Scientist: The target is a NIPSNAP domain-containing protein from Bacillales: MLYELRIYDVHSGKMKAIQDRFKDHVIPLFMNHGMKVLRFWEDADEANNRLYYLVEHADMQTRNLNYDRFRNDPEWIEVKRISELEGPIVYKQESVFLKNTDFFDNI

The starting minibinder is: SMSPDEREYARLMMAQAERFLNDEAAGPPPPAGVGLYARIRARIARNIQSMMERYDDFDAEERAAIERIRRGLQ

Folding the sequences together gives this model.
Amino acid sequence: MLYELRIYDVHSGKMKAIQDRFKDHVIPLFMNHGMKVLRFWEDADEANNRLYYLVEHADMQTRNLNYDRFRNDPEWIEVKRISELEGPIVYKQESVFLKNTDFFDNI
Amino acid sequence: SMSPDEREYARLMMAQAERFLNDEAAGPPPPAGVGLYARIRARIARNIQSMMERYDDFDAEERAAIERIRRGLQ
């Protein structure tokens, strides 16, 4: 298993908008494309205005194929366009790729 | 049979589908979103067709949700 921690720096005032977009659109689309979302967090320091989420993949090659397919999905392209008519929601994205350790019962 | 992960995935898709159909029934889609609503409807229809092929693997509550979604698509 490969895990991807995705970190979004969200524009001021857009935290509800990004969470609604995930709930109503992105989570179902990810699952249709084989990308299982495990958990979401907001940064506990609200001044950071940052959203974290964890995605499970079989391996890096599978992650790249599935994410590329999602990125080019006409439904996602239109969701993104419409949700950002009043400006972008996210201004920075980072990914941290992780594997399980052996010493503890994990995900 | 259906794995626990496949079942969880199906339940999340059913929940999203019901929220979408309830919102669509409450009023007309926004003008900028007319094409998007058609795409979402088509995806929900494909997903429901796939679930109908494994209908007997679902429990009674899940089957009821499938039937509600099917009616909302008609």

All structures and binding outcomes here come from computation, not measurement.

If the binder carries G33->S, does its binding get stronger?

Colleague: No, it is predicted to weaken sharply. G33, in the binder's second helix, just grazes the target's I82, and with serine there is no reliable bound arrangement. The added side chain may crowd that spot in this design, though so slight a contact leaves the cause unclear.

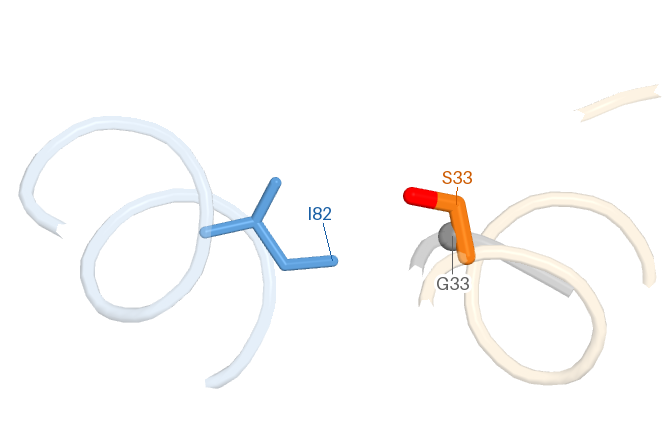
G33->S is overlaid on the earlier pose near target I82, with the old residue gray, the new one orange and the target blue. Only one of the repeated predictions is pictured each time, with dashes for its possible hydrogen bonds; a bond that most other predictions lack is treated as absent in the text.

Scientist: Rank L36->K against the working design, which is still the starting sequence. Which binds more strongly?

Colleague: The working design, by a wide predicted margin. L36, in the second helix, nestles against target E78, V79 and I82, while the lysine mutant finds no dependable placement. Despite the nearby glutamate, this patch probably needs a nonpolar side chain.

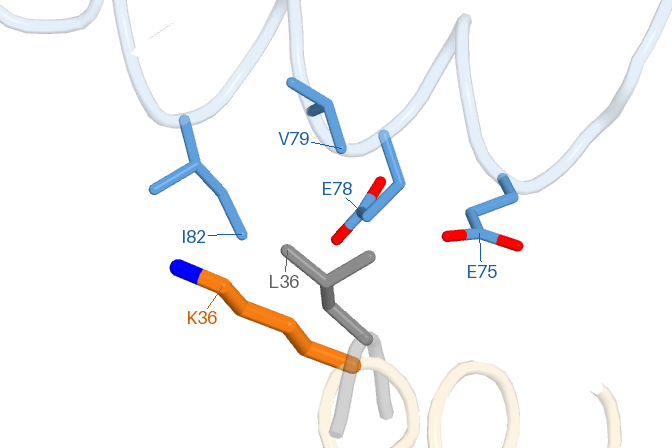
L36->K is overlaid on the earlier pose beside target E75, E78, V79 and I82.

Scientist: What do you expect from R43->Y?

Colleague: Expect much weaker binding. R43 reaches from the second helix to target N32 and E75, forming a salt bridge with the glutamate. Tyrosine cannot supply that positive charge, which may be why the mutant has no clear binding position.

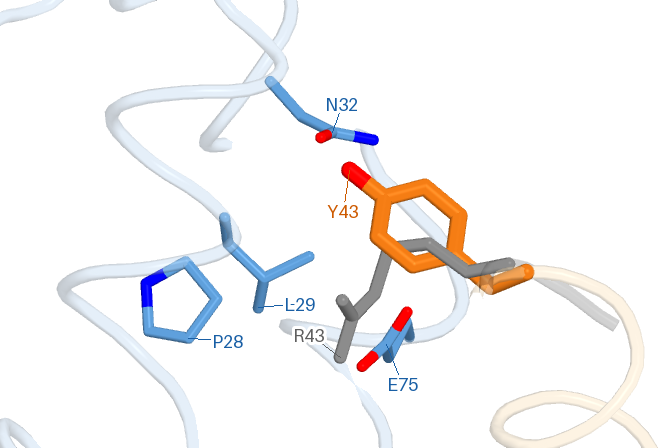
R43->Y is overlaid on the earlier pose among target P28, L29, N32 and E75.

Scientist: Do D5->T, R19->Y and N47->T together reduce binding?

Colleague: Yes, the predicted drop is large. In the first helix, D5 forms a salt bridge with target K36, while R19 forms one with target D24 and hydrogen-bonds to the backbone of target K23. In the second, N47 hydrogen-bonds to target N32. The mutant cannot be placed reliably, and with all these polar links at risk, no single edit can take the blame.

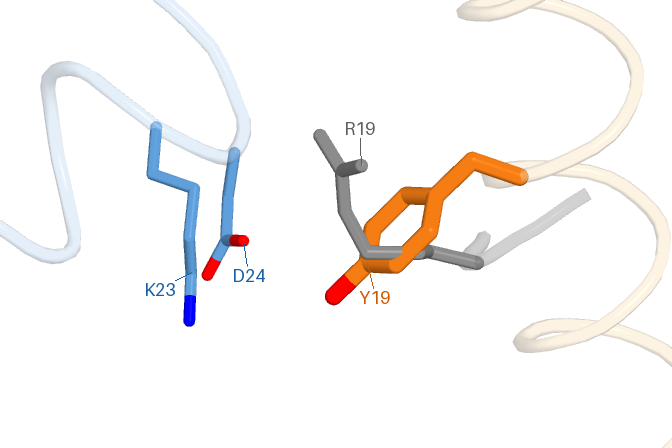
R19->Y is shown with target K23 and D24.

Scientist: Say what M13->Y does to the interaction.

Colleague: It greatly loosens the modelled interaction. M13, in the first helix, rests on target P28, and tyrosine leaves no convincing complex. A rigid ring may not fit where flexible methionine does.

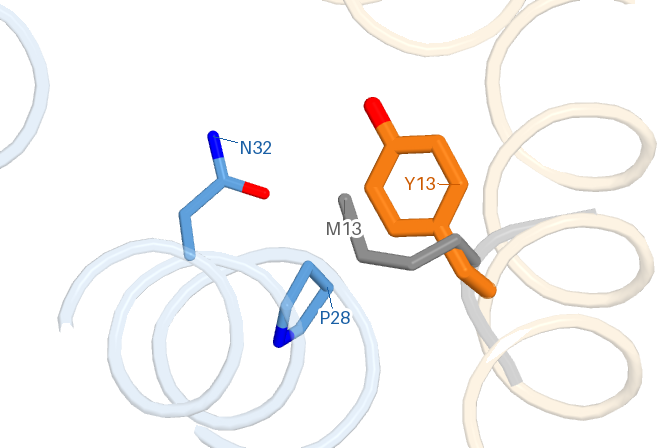
M13->Y is overlaid on the earlier pose near target P28 and N32.

Scientist: If the binder carries M13->W instead, does binding get stronger?

Colleague: No, predicted binding is again far weaker. Methionine's contact with target P28 gives way to an uncertain placement. Two aromatic residues faring so similarly suggests that space here is limited.

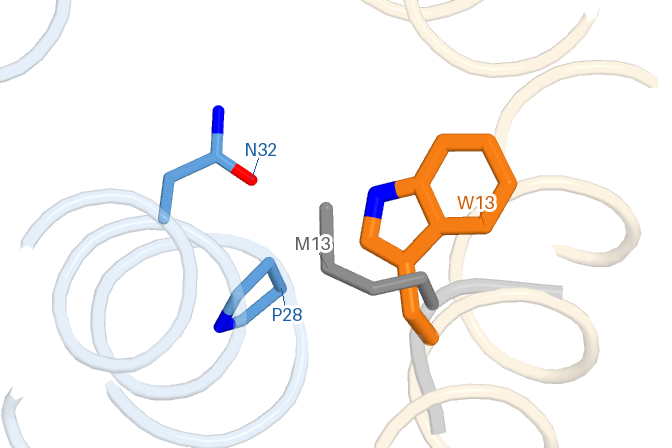
M13->W is overlaid on the earlier pose near target P28 and N32.

Scientist: Which binds more strongly, the N47->L mutant or the working design?

Colleague: The working design is predicted to be far stronger. Leucine is about the size of asparagine but cannot make its hydrogen bond to target N32, and no settled complex emerges. That points to a need for polarity here.

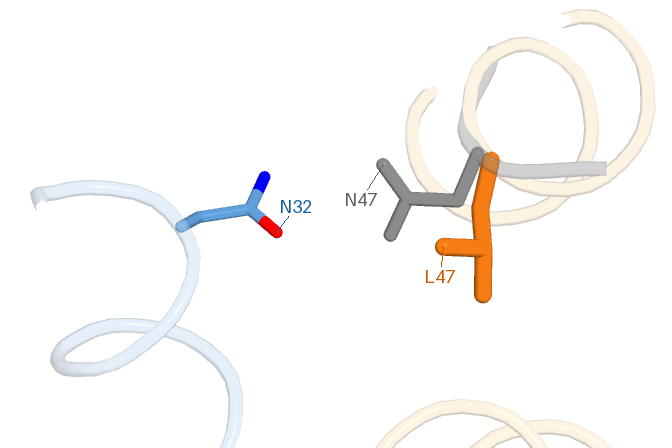
N47->L is overlaid on the earlier pose beside target N32.

Scientist: What should I expect from L12->K?

Colleague: Expect binding to fall steeply. L12, in the first helix, has no consistent target contact in this design, so contacts don't explain why the mutant lacks a reliable fit. Lysine might disturb the binder's own packing or bring charge too near a nonpolar surface.

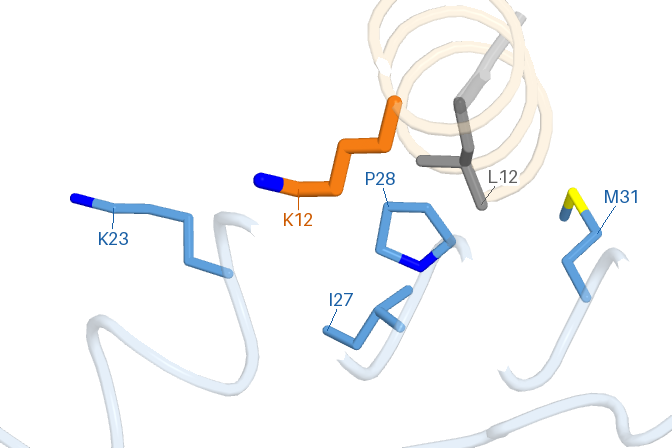
L12->K is shown with target K23, I27, P28 and M31.

Scientist: Does L36->A reduce binding?

Colleague: Yes, predicted binding falls, though less drastically than with lysine. The mutant's position is uncertain, and alanine is probably too short to cover target E78, V79 and I82 as leucine does. Both bulk and nonpolar character seem to matter.

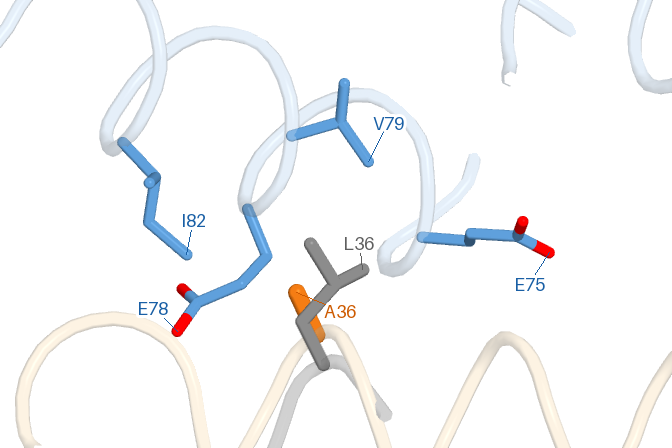
L36->A is shown with target E75, E78, V79 and I82.

Scientist: Tell me what Y9->V does to the interaction.

Colleague: Nothing notable; the modelled interaction holds. Y9, in the first helix, lies against target M31. Valine only brushes that residue, but binder M13 gains a contact with target N32, which may compensate. The working design keeps tyrosine.

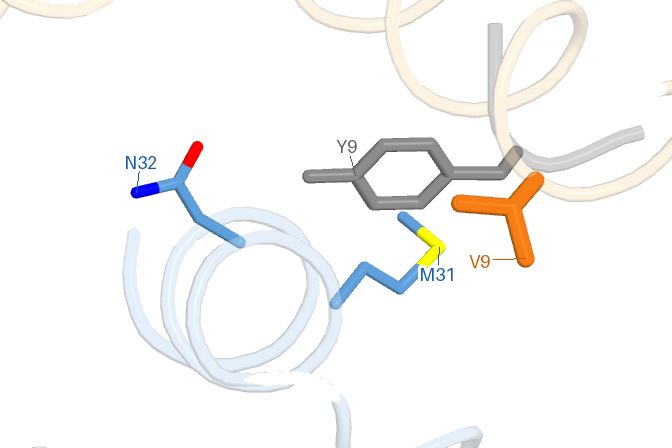
Y9->V is shown with target M31 and N32.

Scientist: If the binder carries Q16->Y, does binding get stronger?

Colleague: Yes, it is predicted to get stronger. Q16, in the first helix, touches target D24 and P28 and hydrogen-bonds to the D24 backbone. Tyrosine instead lies across target I27, P28 and M31. Covering that nonpolar patch with a ring seems to outweigh losing both the hydrogen bond and binder D5's salt bridge to target K36. This mutant becomes the working design.

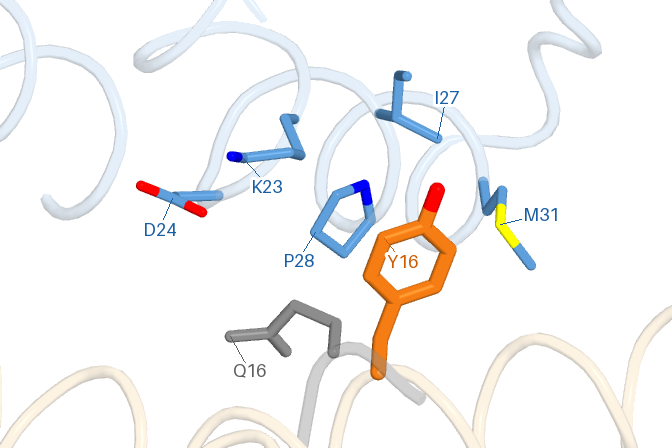
Q16->Y is shown with target K23, D24, I27, P28 and M31.

Scientist: Rank a mutant with G33->M, R43->Y and N47->T against that new working design.

Colleague: The working design binds far more strongly in the prediction. Its G33 sits close to target I82, R43 touches target L29 and N32 and pairs with E75, and N47 hydrogen-bonds to target N32. The mutant has no trustworthy placement. R43->Y is damaging alone in the starting design and may be enough here, but the edits' effects can't be separated.

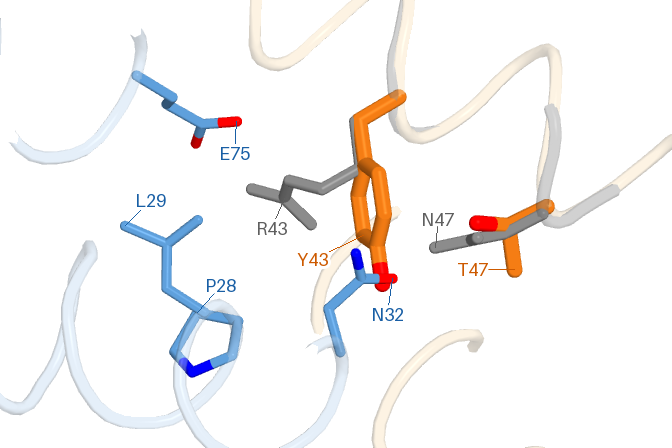
R43->Y and N47->T are overlaid on the earlier pose among target P28, L29, N32 and E75.

Scientist: What do you expect from D23->K?

Colleague: Expect much stronger binding. Binder D23, in the first helix, makes no lasting contact with the target, whereas lysine forms a salt bridge with target D24. Reversing the charge plausibly turns a mild repulsion into an attraction. The edit joins Q16->Y in the working design.

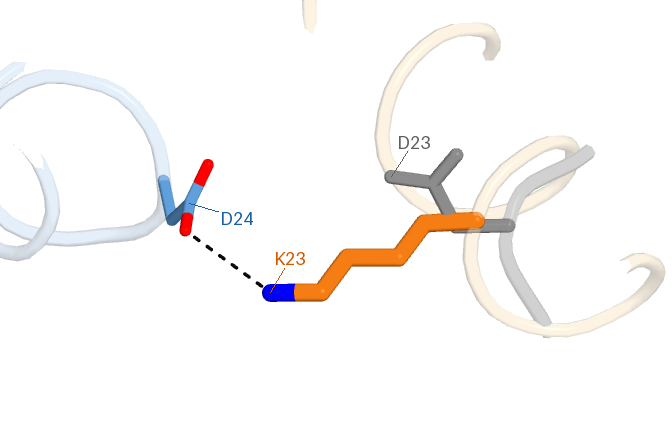
D23->K is shown with target D24.

Scientist: Does Y9->N reduce binding?

Colleague: No, predicted binding holds. Here Y9 leans on target M31 and hydrogen-bonds to its backbone, while asparagine makes no persistent contact. As with valine, losing the ring costs little, so these contacts appear dispensable. The edit is not carried forward.

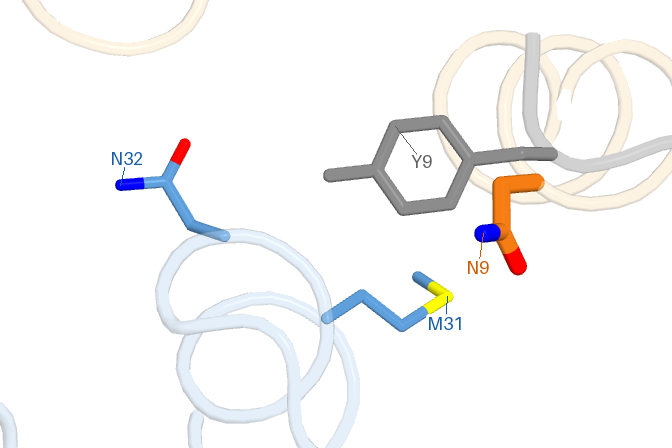
Y9->N is shown with target M31 and N32.

Scientist: Say what Y16->R does to the interaction.

Colleague: It loosens the predicted interaction severely. Tyrosine covers target I27, P28 and M31, and arginine yields no well-defined complex. Its flexible, charged side chain is probably a poor match for that nonpolar surface.

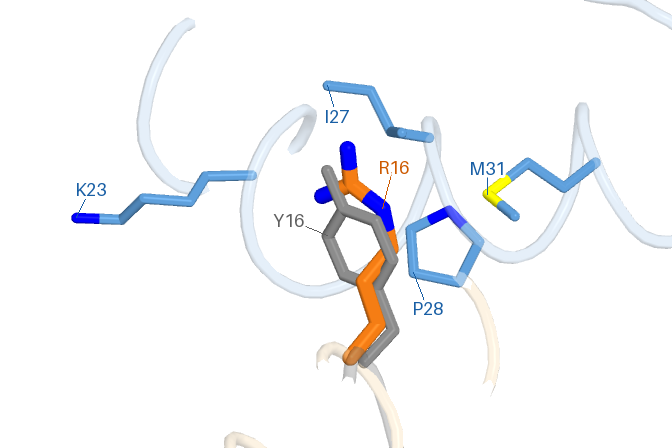
Y16->R is shown with target K23, I27, P28 and M31.

Scientist: If the binder carries A32->E, G33->S and R39->L together, does binding get stronger?

Colleague: Yes, computed binding improves, and all three second-helix edits enter the working design. Binder E32, like the alanine before it, only skims target E78, R81, I82 and L85, and S33 still just grazes I82. R39 touches target P74 and E75, whereas leucine keeps only E75. Binder R43 also loses its contact with target L29.

These contacts don't explain the gain, and no one edit earns the credit. G33->S alone is strongly disfavored in the starting design, so its effect seems to depend on the surrounding sequence.

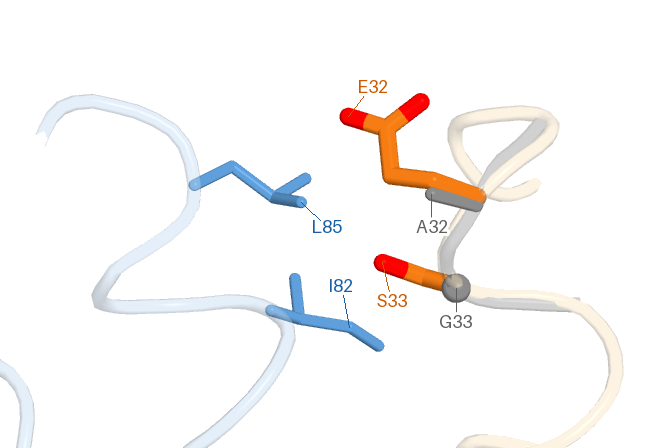
A32->E and G33->S are shown with target I82 and L85.

Scientist: How does Y16->W rank against this working design?

Colleague: The working design is predicted to bind more strongly. Tryptophan keeps tyrosine's contacts with target I27 and P28 but trades target M31 for target K23. Reaching the methionine may matter more than having a larger ring, so tyrosine stays.

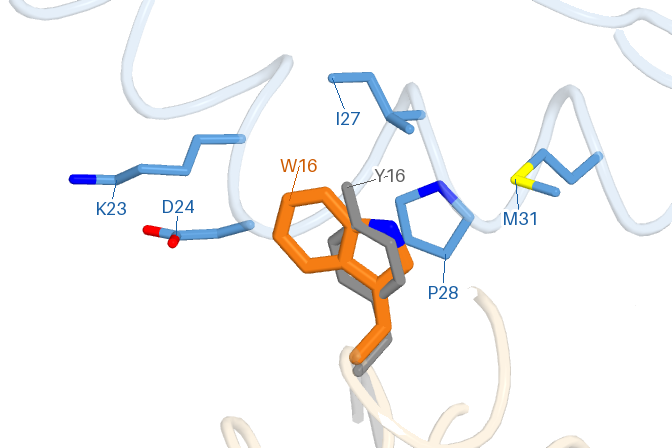
Y16->W is shown with target K23, D24, I27, P28 and M31.

Scientist: What should I expect from R43->E?

Colleague: Expect far weaker binding. Glutamate still touches target N32 and even hydrogen-bonds to it, but arginine's salt bridge is replaced by a negative charge close to target E75. Binder L39 also loses its contact with E75, while M13 gains one with target P28. Repulsion in place of attraction is the likely cause, and arginine stays.

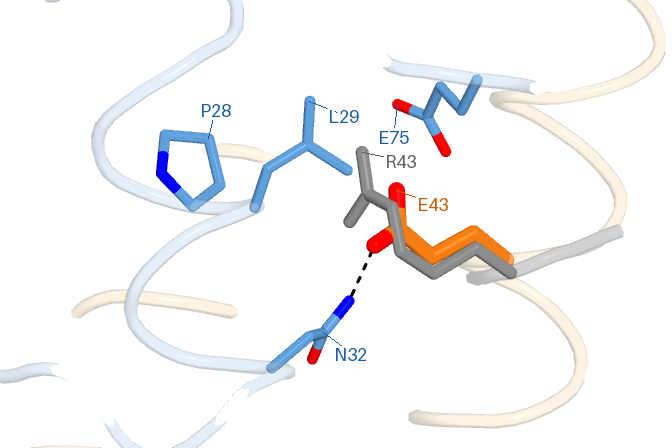
R43->E is shown with target P28, L29, N32 and E75.

Scientist: Which design comes out best overall?

Colleague: The one carrying Q16->Y, D23->K, A32->E, G33->S and R39->L, which is predicted to bind far more strongly than the start, with a confidently modelled interface. Its sequence is: SMSPDEREYARLMMAYAERFLNKEAAGPPPPESVGLYALIRARIARNIQSMMERYDDFDAEERAAIERIRRGLQ

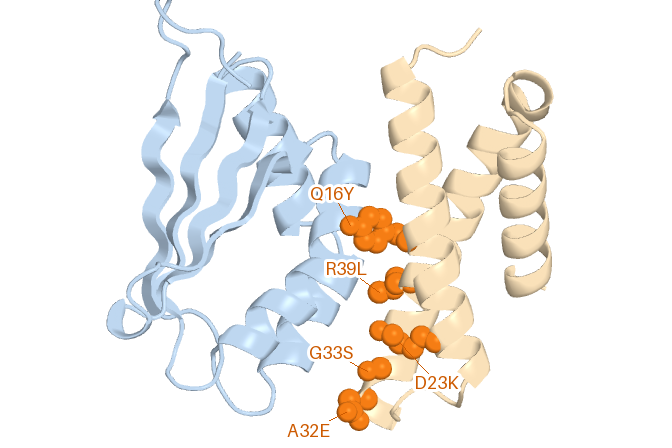
The final complex is shown with the target pale blue, the binder pale orange and side chains that differ from the start as orange spheres.

Scientist: So what does this target want from a binder?

Colleague: The predictions favor two nonpolar anchors supported by well-matched polar contacts. On the binder's first helix, tyrosine at 16 covers target I27, P28 and M31, with binder L12 and M13 also meeting M31. On the second, leucine at 36 covers target E78, V79 and I82. Binder L39 and I40 rest against target E75, arginine at 43 pairs with its charge, and asparagine at 47 hydrogen-bonds to target N32.

Lysine is strongly favored over aspartate at binder position 23, although its salt bridge to target D24 is not among the final design's steady contacts. Position 9 tolerates smaller residues, while E32, S33 and L39 are supported only as a set.

The predictions argue against lysine at 12 or 36, alanine at 36, large aromatic rings at 13, arginine or tryptophan at 16, leucine at 47, and removing or reversing the positive charge at 43.